User: The target is a Phi ETA-like protein, or possibly one domain of it: MAILEKYYLYRPDGTEEIKVEKRKPNVNTVKTLTGAHFSEETKEMTDSNLKHFKATYGLLYEEELGLQSTIFDI
The starting antibody Fv is: VH: DVQLKQSGSSLVQPSQSLSVTCTVSGFSLTRLPIHWVRQSPGKGLEWLGVIFTGESEDYNAAFISRLSITKDNSKSQVFFKMNSLQARDTAIYYCARKRISYYFGDAFAYWGQGTSVTVSS VL: DIQVTQTPSSLSASLGGKVTITCKTSQDINSDLAWYQHKPGKGPRLLIHYKLRLQPGIPSRFSGSGSGRDYSFSISNLEPEDIATYYCLQNWDDYTFGGGTKLEIK

Structure prediction before any mutation:
Amino acid sequence: MAILEKYYLYRPDGTEEIKVEKRKPNVNTVKTLTGAHFSEETKEMTDSNLKHFKATYGLLYEEELGLQSTIFDI
Amino acid sequence: DVQLKQSGSSLVQPSQSLSVTCTVSGFSLTRLPIHWVRQSPGKGLEWLGVIFTGESEDYNAAFISRLSITKDNSKSQVFFKMNSLQARDTAIYYCARKRISYYFGDAFAYWGQGTSVTVSS
Amino acid sequence: DIQVTQTPSSLSASLGGKVTITCKTSQDINSDLAWYQHKPGKGPRLLIHYKLRLQPGIPSRFSGSGSGRDYSFSISNLEPEDIATYYCLQNWDDYTFGGGTKLEIK
């Protein structure tokens, strides 16, 4: 099955890697590679819920990891 | 020992504004969002909005024109303001936080005690 | 916009009995649904969350079932403490609560 989009999200400290795969419009398969109680778990999310999930946990795209150190230059 | 403590009950006249403060402990507002939900006689529970760990917010479309959620991370306080109250806005207003989990299944597990708001007719 | 229809709106049952409450949604929500107990003067209490998983510390006499657009919540061995209003919440696309079910025990 074709993958429309694939990327990773990271916790701000870089300790966890969360895989995102989109195979249908507005449906994202989100996979955590670590967890407090489980080895691996997946959940499907809409685009809107994925944005909320990312914002809820402060997750970052790979390119955003470097930008956190530049929050101000006043 | 997660706690969410809300400012006390209010009697509000029509067209005036409501302000509620939610003071949190046991976690940092830089790490977890705070949501707002109300319970009214006419509509039961309604989700109102959220303030995320950054500076972003999201609101229920029915309230977006008159609702503002802000916070002060250093004081562990979230500020809920709703303008232009009418009788239908009589409700108990709650701040809430999702269960912290590194796996799926997050839901609103921690709630403030509620702030009873009566809008006089 | 996902609509949630919760039934019944009120219900009365005997101690030790069993009740079932249903939530129907306007679209498939992939079991992204929670159940809450709400008593006056307190915030709602989470009972069941995503994939019908029981919240830690909640007795197993509370249970959820269903999939797709049709979900059920049951309480067996009813106790006086179960007098409350119960709500479902869909979390698939934004947040929509059901209308609630007021439970009384006779």
């Amino acid at each position: 099955m074709a993958i429309l989009e694939k990327y990773y999200l990271y916790r701000p400290d870089g300790t966890e890697e969360i895989k995102v795969e989109k195979r249908k419009p507005n449906v994202n398969t989100v996979k955590t590679l670590t967890g407090a109680h489980f080895s691996e778990e997946t959940k499907e999310m809409t685009d809107s819920n994925l944005k909320h999930f990312k914002a809820t946990y402060g997750l970052l795209y790979e390119e955003e990891l470097g930008l956190q150190s530049t929050i101000f230059d006043i | 020992d997660v706690q969410l403590k809300q400012s006390g009950s209010s009697l509000v006249q029509p067209s005036q504004s409501l302000s509620v403060t939610c003071t949190v402990s046991g976690f940092s507002l830089t790490r977890l969002p705070i949501h707002w939900v109300r319970q009214s006689p006419g509509k039961g529970l309604e989700w109102l909005g959220v303030i995320f760990t950054g500076e972003s917010e999201d609101y229920n479309a029915a309230f977006i024109s008159r609702l503002s959620i802000t916070k002060d991370n250093s004081k562990s306080q979230v500020f809920f303001k709703m303008n232009s109250l009418q009788a239908r806005d009589t409700a108990i207003y709650y701040c809430a936080r999702k269960r912290i989990s590194y796996y799926f299944g997050d839901a609103f597990a921690y709630w403030g005690q509620g702030t009873s708001v009566t809008v006089s007719s | 916009d996902i609509q949630v229809t919760q039934t019944p709106s009120s219900l009365s049952a005997s101690l030790g009995g069993k009740v079932t409450i249903t939530c129907k949604t306007s679209q498939d929500i992939n079991s992204d649904l929670a159940w809450y107990q709400h008593k006056p003067g307190k915030g709602p209490r989470l009972l069941i969350h995503y994939k019908l998983r029981l919240q830690p510390g909640i007795p197993s006499r509370f249970s959820g079932s269903g999939s797709g657009r049709d979900y059920s919540f049951s309480i067996s061995n009813l106790e006086p403490e179960d007098i409350a209003t119960y709500y479902c919440l869909q979390n698939w696309d934004d947040y929509t609560f059901g209308g609630g079910t007021k439970l009384e025990i006779k």
Where do they meet?

Reply: VH Phe104 lies against the target's strands, including Val30, Thr32 and Met45, while both chains reach the helical stretch from Ser48 to Tyr57. VL also forms salt bridges to Glu41 and Lys43. Numbering is sequential along each chain, and residues without a VH or VL label belong to the target. Every structure and outcome here is computed, and none is measured.

User: What does VL N30A do?

Reply: VL Asn30 only grazes Glu44. Predicted binding is essentially unchanged, so the starting design remains the template, the best so far, on which each mutant is built. Alanine makes no lasting contact, suggesting the amide contributes little.

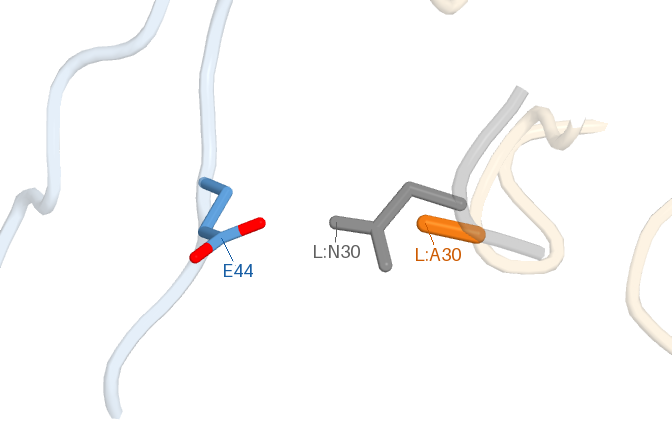
VL N30A near Glu44, with the old side chain gray, the new one orange and target residues blue. Dashes in these pictures mark polar contacts in a single prediction; the text goes by what most predictions agree on, which may be fewer bonds.

User: And VH D106V?

Reply: VH Asp106 hydrogen-bonds to Tyr57. The mutation is predicted to impair binding and is dropped. No reliable pose emerges, but this spot may favor a small polar group over a branched hydrocarbon.

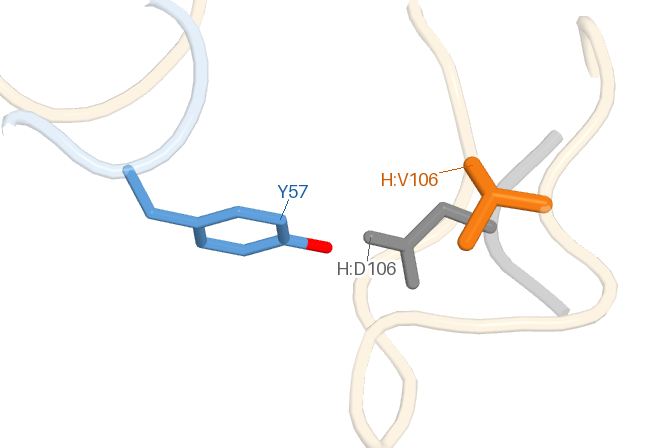
VH D106V near Tyr57.

User: What about VH F52Y with VH F104R?

Reply: VH Phe52 rests on His52 and Ala55. VH Phe104 contacts Val30, Thr32, Glu41, Thr42, Lys43, Met45 and Phe53. This mutant is a far poorer predicted binder and is discarded. Its pose is uncertain. Burying a charge in that largely nonpolar patch is probably costly, though the two mutations cannot be separated.

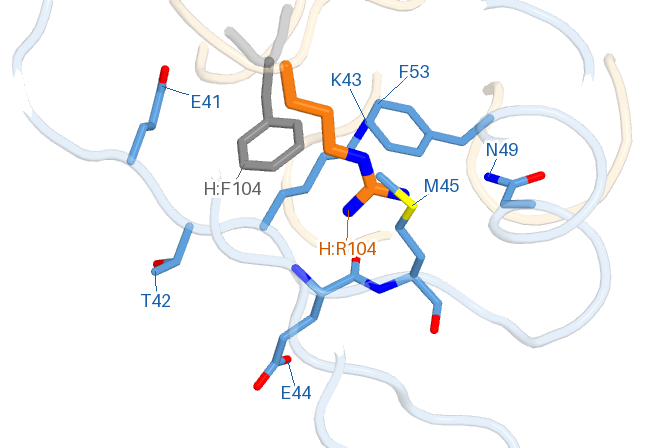
VH F104R, laid onto the template's pose, among Glu41, Lys43, Met45 and Phe53.

User: How does VH S101M fare?

Reply: VH Ser101 brushes Tyr57. Predicted binding holds about level, and the template stays. Methionine finds no stable partner, and new contacts from VH Tyr102 to Tyr57 and VH Tyr103 to Ile18 bring no clear benefit.

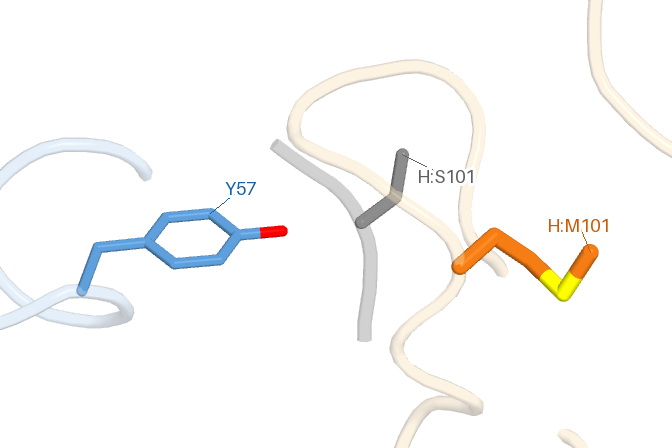
VH S101M near Tyr57.

User: What happens with VH Y103W?

Reply: VH Tyr103 leans on Glu41. The mutant is a comparable predicted binder, so it is not kept. Tryptophan spreads over Val30, Lys31, Thr32, Phe38 and Lys43, while VH Phe104 loses Thr42. The larger ring may simply trade one set of contacts for another.

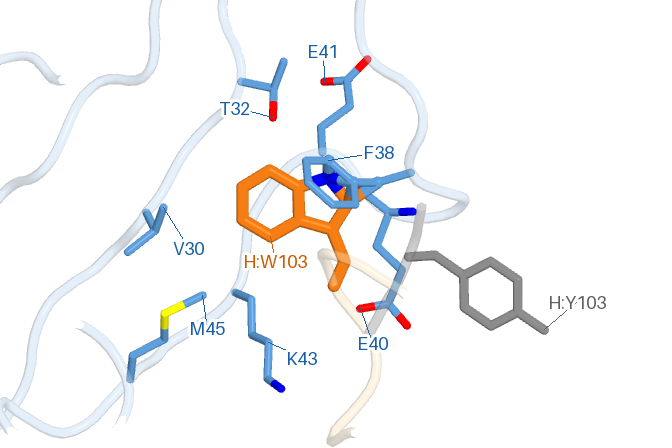
VH Y103W, with the old binder laid onto the new pose, near Val30, Thr32, Phe38 and Lys43.

User: And VH Y102R with VL D93Y?

Reply: VH Tyr102 sits against Arg11, and VL Asp93 against Thr46. The pair is predicted to diminish binding sharply and is set aside. Without a dependable pose, contacts cannot explain this or single out either mutation.

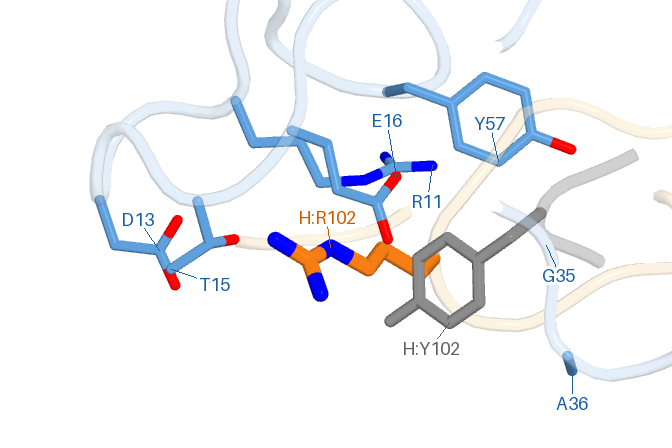
VH Y102R, laid onto the template's pose, near Arg11, Gly35 and Ala36.

User: What about VH Y102R with VH Y103S?

Reply: These replace the tyrosines touching Arg11 and Glu41. The pair is predicted to improve binding and becomes the template. VH Arg102 lies against His37 and hydrogen-bonds to its backbone, while also pairing backbone to backbone with Ser39. VH Ser103 makes only glancing contacts, and VH Asp58 gains a salt bridge to Lys51. The serine may give arginine room to reach the target's loop, although neither mutation is tested alone. This also casts suspicion on VL D93Y in the previous mutant.

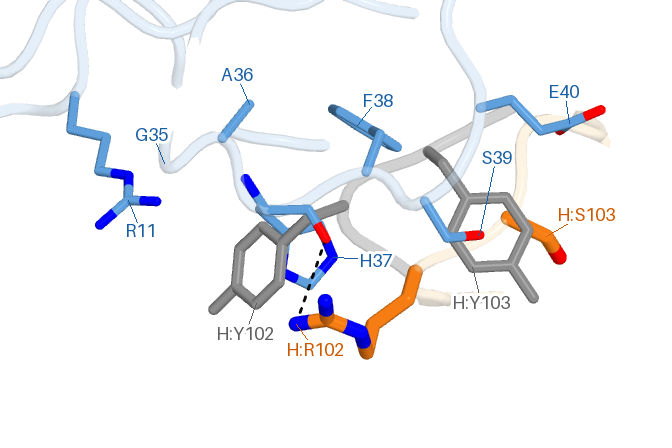
VH Y102R and Y103S near Arg11, His37, Phe38 and Ser39.

User: What do VH L29P and VH T53L do together?

Reply: Neither VH Leu29 nor VH Thr53 has a steady target contact. The mutant is a better predicted binder, and both mutations enter the template. Proline stays clear of the target, leucine just reaches Phe72, and VH Arg102 shifts its hydrogen bonding from His37 to the backbone of Gly35, Ala36 and Phe38. Altered loop shape could be responsible, but the contacts do not settle it.

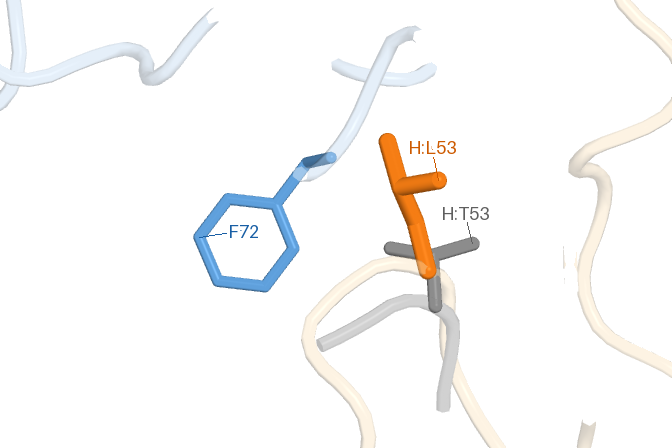
VH T53L near Phe72.

User: And VL D94L?

Reply: VL Asp94 hydrogen-bonds to Ser48. The mutation is predicted to boost binding and joins the template. Leucine packs against Ser48, and its backbone hydrogen-bonds to Asn49, although VH Arg102 loses its three recent backbone partners. A nonpolar side chain probably covers this end of the helix without the cost of stripping water from a charge.

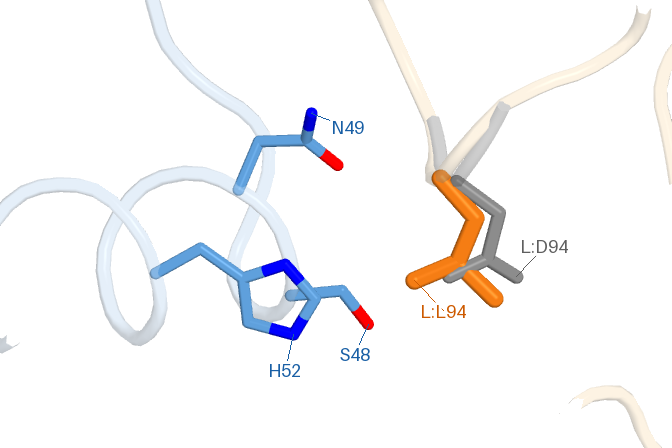
VL D94L beside Ser48, Asn49 and His52.

User: How about VH D106Y?

Reply: In the current template, VH Asp106 only skims Phe53 and Tyr57. Tyrosine makes a poorer predicted binder and is not adopted. It packs against both rings, but VH Phe104 loses its backbone hydrogen bond to Glu41. Together with the valine result, this suggests the loop sits best with a small, polar residue here.

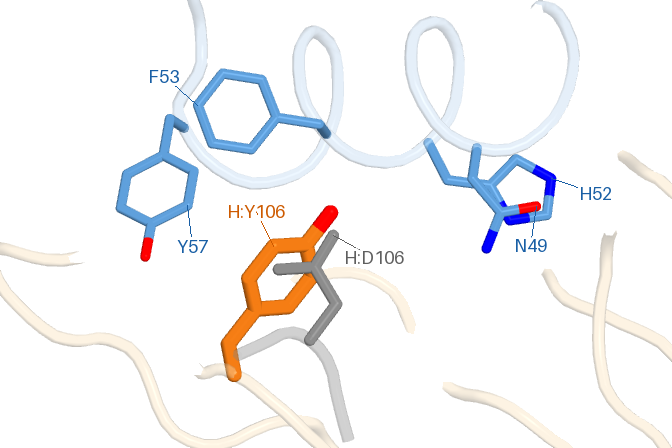
VH D106Y near His52, Phe53 and Tyr57.

User: What comes of VH F104H with VL W92Y?

Reply: VH Phe104 covers the patch around Val30, Met45 and Phe53, while VL Trp92 lies along Glu44, Met45 and Thr46. The pair is predicted to impair binding severely, so the template stands. Histidine makes only a backbone hydrogen bond to Lys43. Tyrosine keeps Glu44 and Thr46, adding a hydrogen bond to the former, but loses Met45. Lost nonpolar packing is the likely cause, and either smaller, more polar ring could contribute.

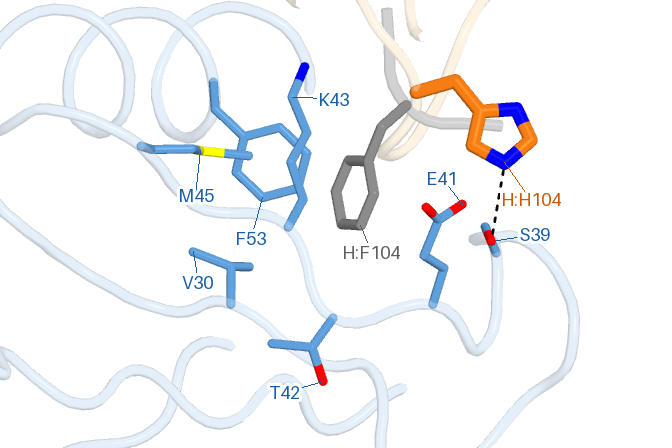
VH F104H among Val30, Lys43, Met45 and Phe53.

User: And VH G105F?

Reply: VH Gly105 has no lasting contact with the target. Phenylalanine is predicted to diminish binding and is left out. It reaches Lys43, but VH Phe52 and VH Asp58 both lose Lys51, and VH Pro33 loses Ala55. The loop may need glycine's small size or flexibility.

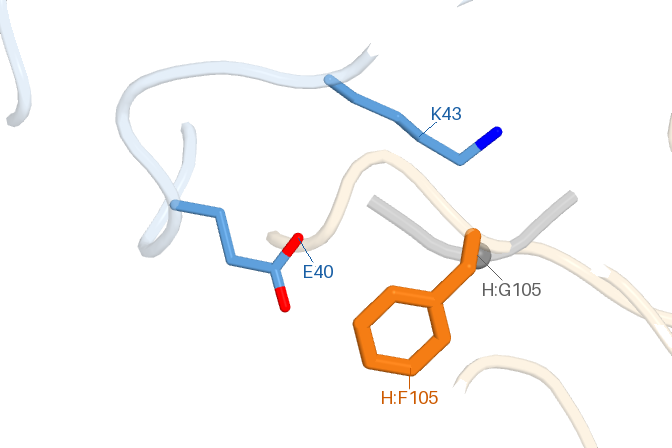
VH G105F near Glu40 and Lys43.

User: What does VH K98I do?

Reply: VH Lys98 lightly touches His52 and Thr56. Predicted binding barely moves, and the template is retained. Isoleucine grazes Thr56 and Tyr57. VH Phe104 gains Ile18 and Phe38, perhaps offsetting lost contacts with Lys51 and Ala55.

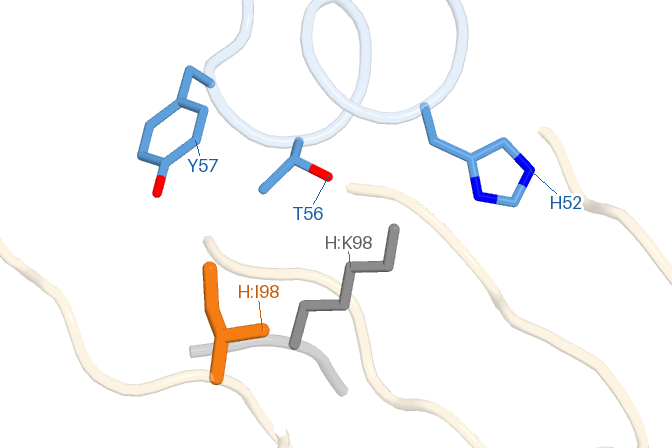
VH K98I near His52, Thr56 and Tyr57.

User: What about VH P33V with VL L94G?

Reply: VH Pro33 rests on Ala55 and Thr56, while VL Leu94 covers Ser48 and bonds to Asn49 through its backbone. The result is a poorer predicted binder, and neither mutation is kept. Valine holds only Thr56, and glycine scarcely reaches Asn49. Losing leucine's packing plausibly matters, though this pair alone cannot show it.

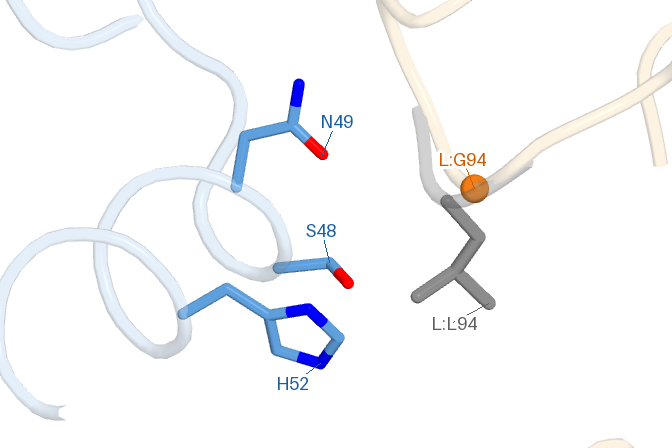
VL L94G near Ser48, Asn49 and His52.

User: And VL N91G with VL L94M?

Reply: Both original residues hydrogen-bond to Asn49 through their backbones, and VL Leu94 also contacts Ser48. These mutations are predicted to impair binding greatly and are discarded. Both backbone bonds survive, but methionine lies against His52 instead of Ser48, and VH loses packing on Lys51, His52 and Thr56. Glycine may loosen the loop, or methionine may crowd VH.

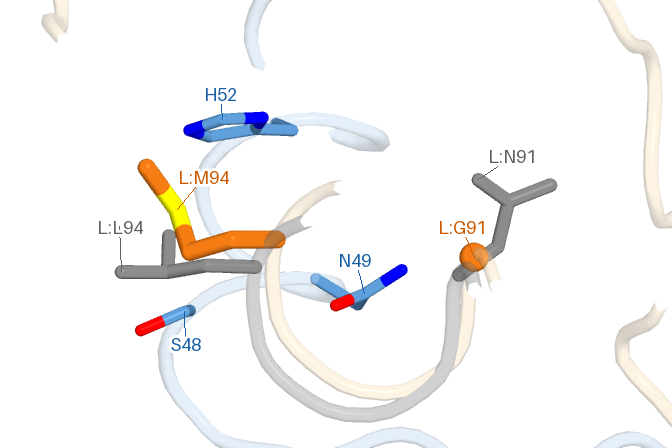
VL N91G and L94M near Ser48, Asn49 and His52.

User: How does VH P33V with VH K98I fare?

Reply: VH Pro33 contacts Ala55 and Thr56, and VH Lys98 brushes His52 and Thr56. This mutant is about as good a predicted binder as the template, which stays. Valine again keeps only Thr56, and isoleucine has no steady contact. Since valine is tolerated here, VL L94G looks the likelier cause of the earlier decline with VH P33V.

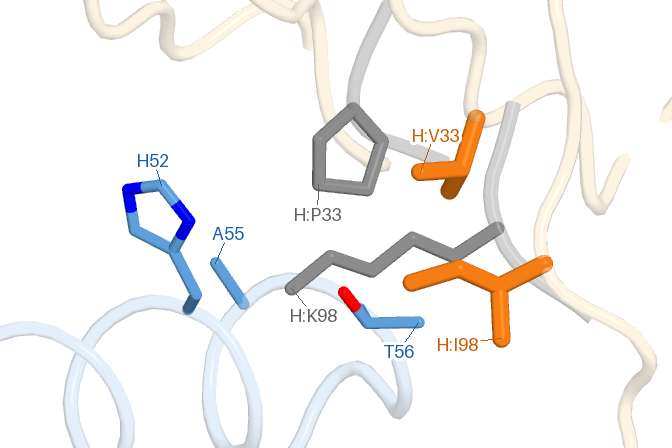
VH P33V and K98I near His52, Ala55 and Thr56.

User: Which design comes out best overall?

Reply: The template carrying VH L29P, T53L, Y102R and Y103S with VL D94L is a far better predicted binder than the start, and its interface is modelled with confidence.
Its sequence is: VH: DVQLKQSGSSLVQPSQSLSVTCTVSGFSPTRLPIHWVRQSPGKGLEWLGVIFLGESEDYNAAFISRLSITKDNSKSQVFFKMNSLQARDTAIYYCARKRISRSFGDAFAYWGQGTSVTVSS VL: DIQVTQTPSSLSASLGGKVTITCKTSQDINSDLAWYQHKPGKGPRLLIHYKLRLQPGIPSRFSGSGSGRDYSFSISNLEPEDIATYYCLQNWDLYTFGGGTKLEIK

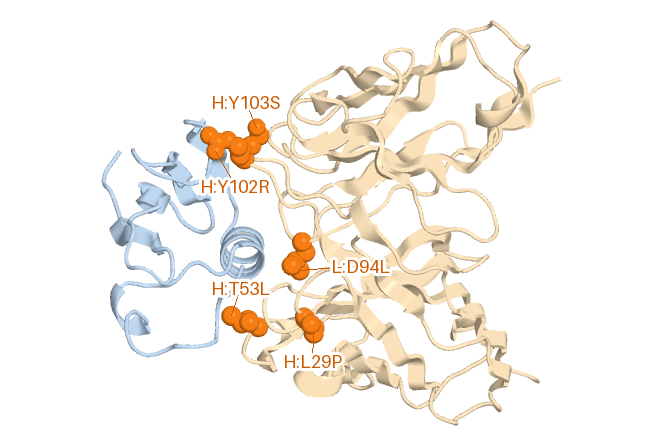
The whole final complex, with the target pale blue, the binder pale orange and side chains that differ from the start as orange spheres.

User: What does this target want from a binder?

Reply: The predictions favor nonpolar rings on the target's strands: VH Phe104 over Val30, Thr32, Met45 and Phe53, and VL Trp92 along Glu44 to Thr46. Nearby, VL Asp32 and VL Arg53 supply opposite charges for Lys43 and Glu41. At the target's His37 to Ser39 loop, they favor VH Arg102 bonding to the backbone, accompanied by a small VH Ser103.

On the helix, they favor leucine at VL 94 against Ser48, with backbone bonds from VL 91 and 94 to Asn49. VH Phe52 and VH Asp58 engage Lys51 and His52, and VH Leu53, introduced with VH Pro29, reaches Ile71.

They disfavor a bulky ring at VH 105 and valine or tyrosine at VH 106. Polar replacements at VH 104, tyrosine at VL 93 and glycine at VL 91 or 94 also look risky, though each appears only alongside another mutation. Extra contact alone does not ensure better predicted binding.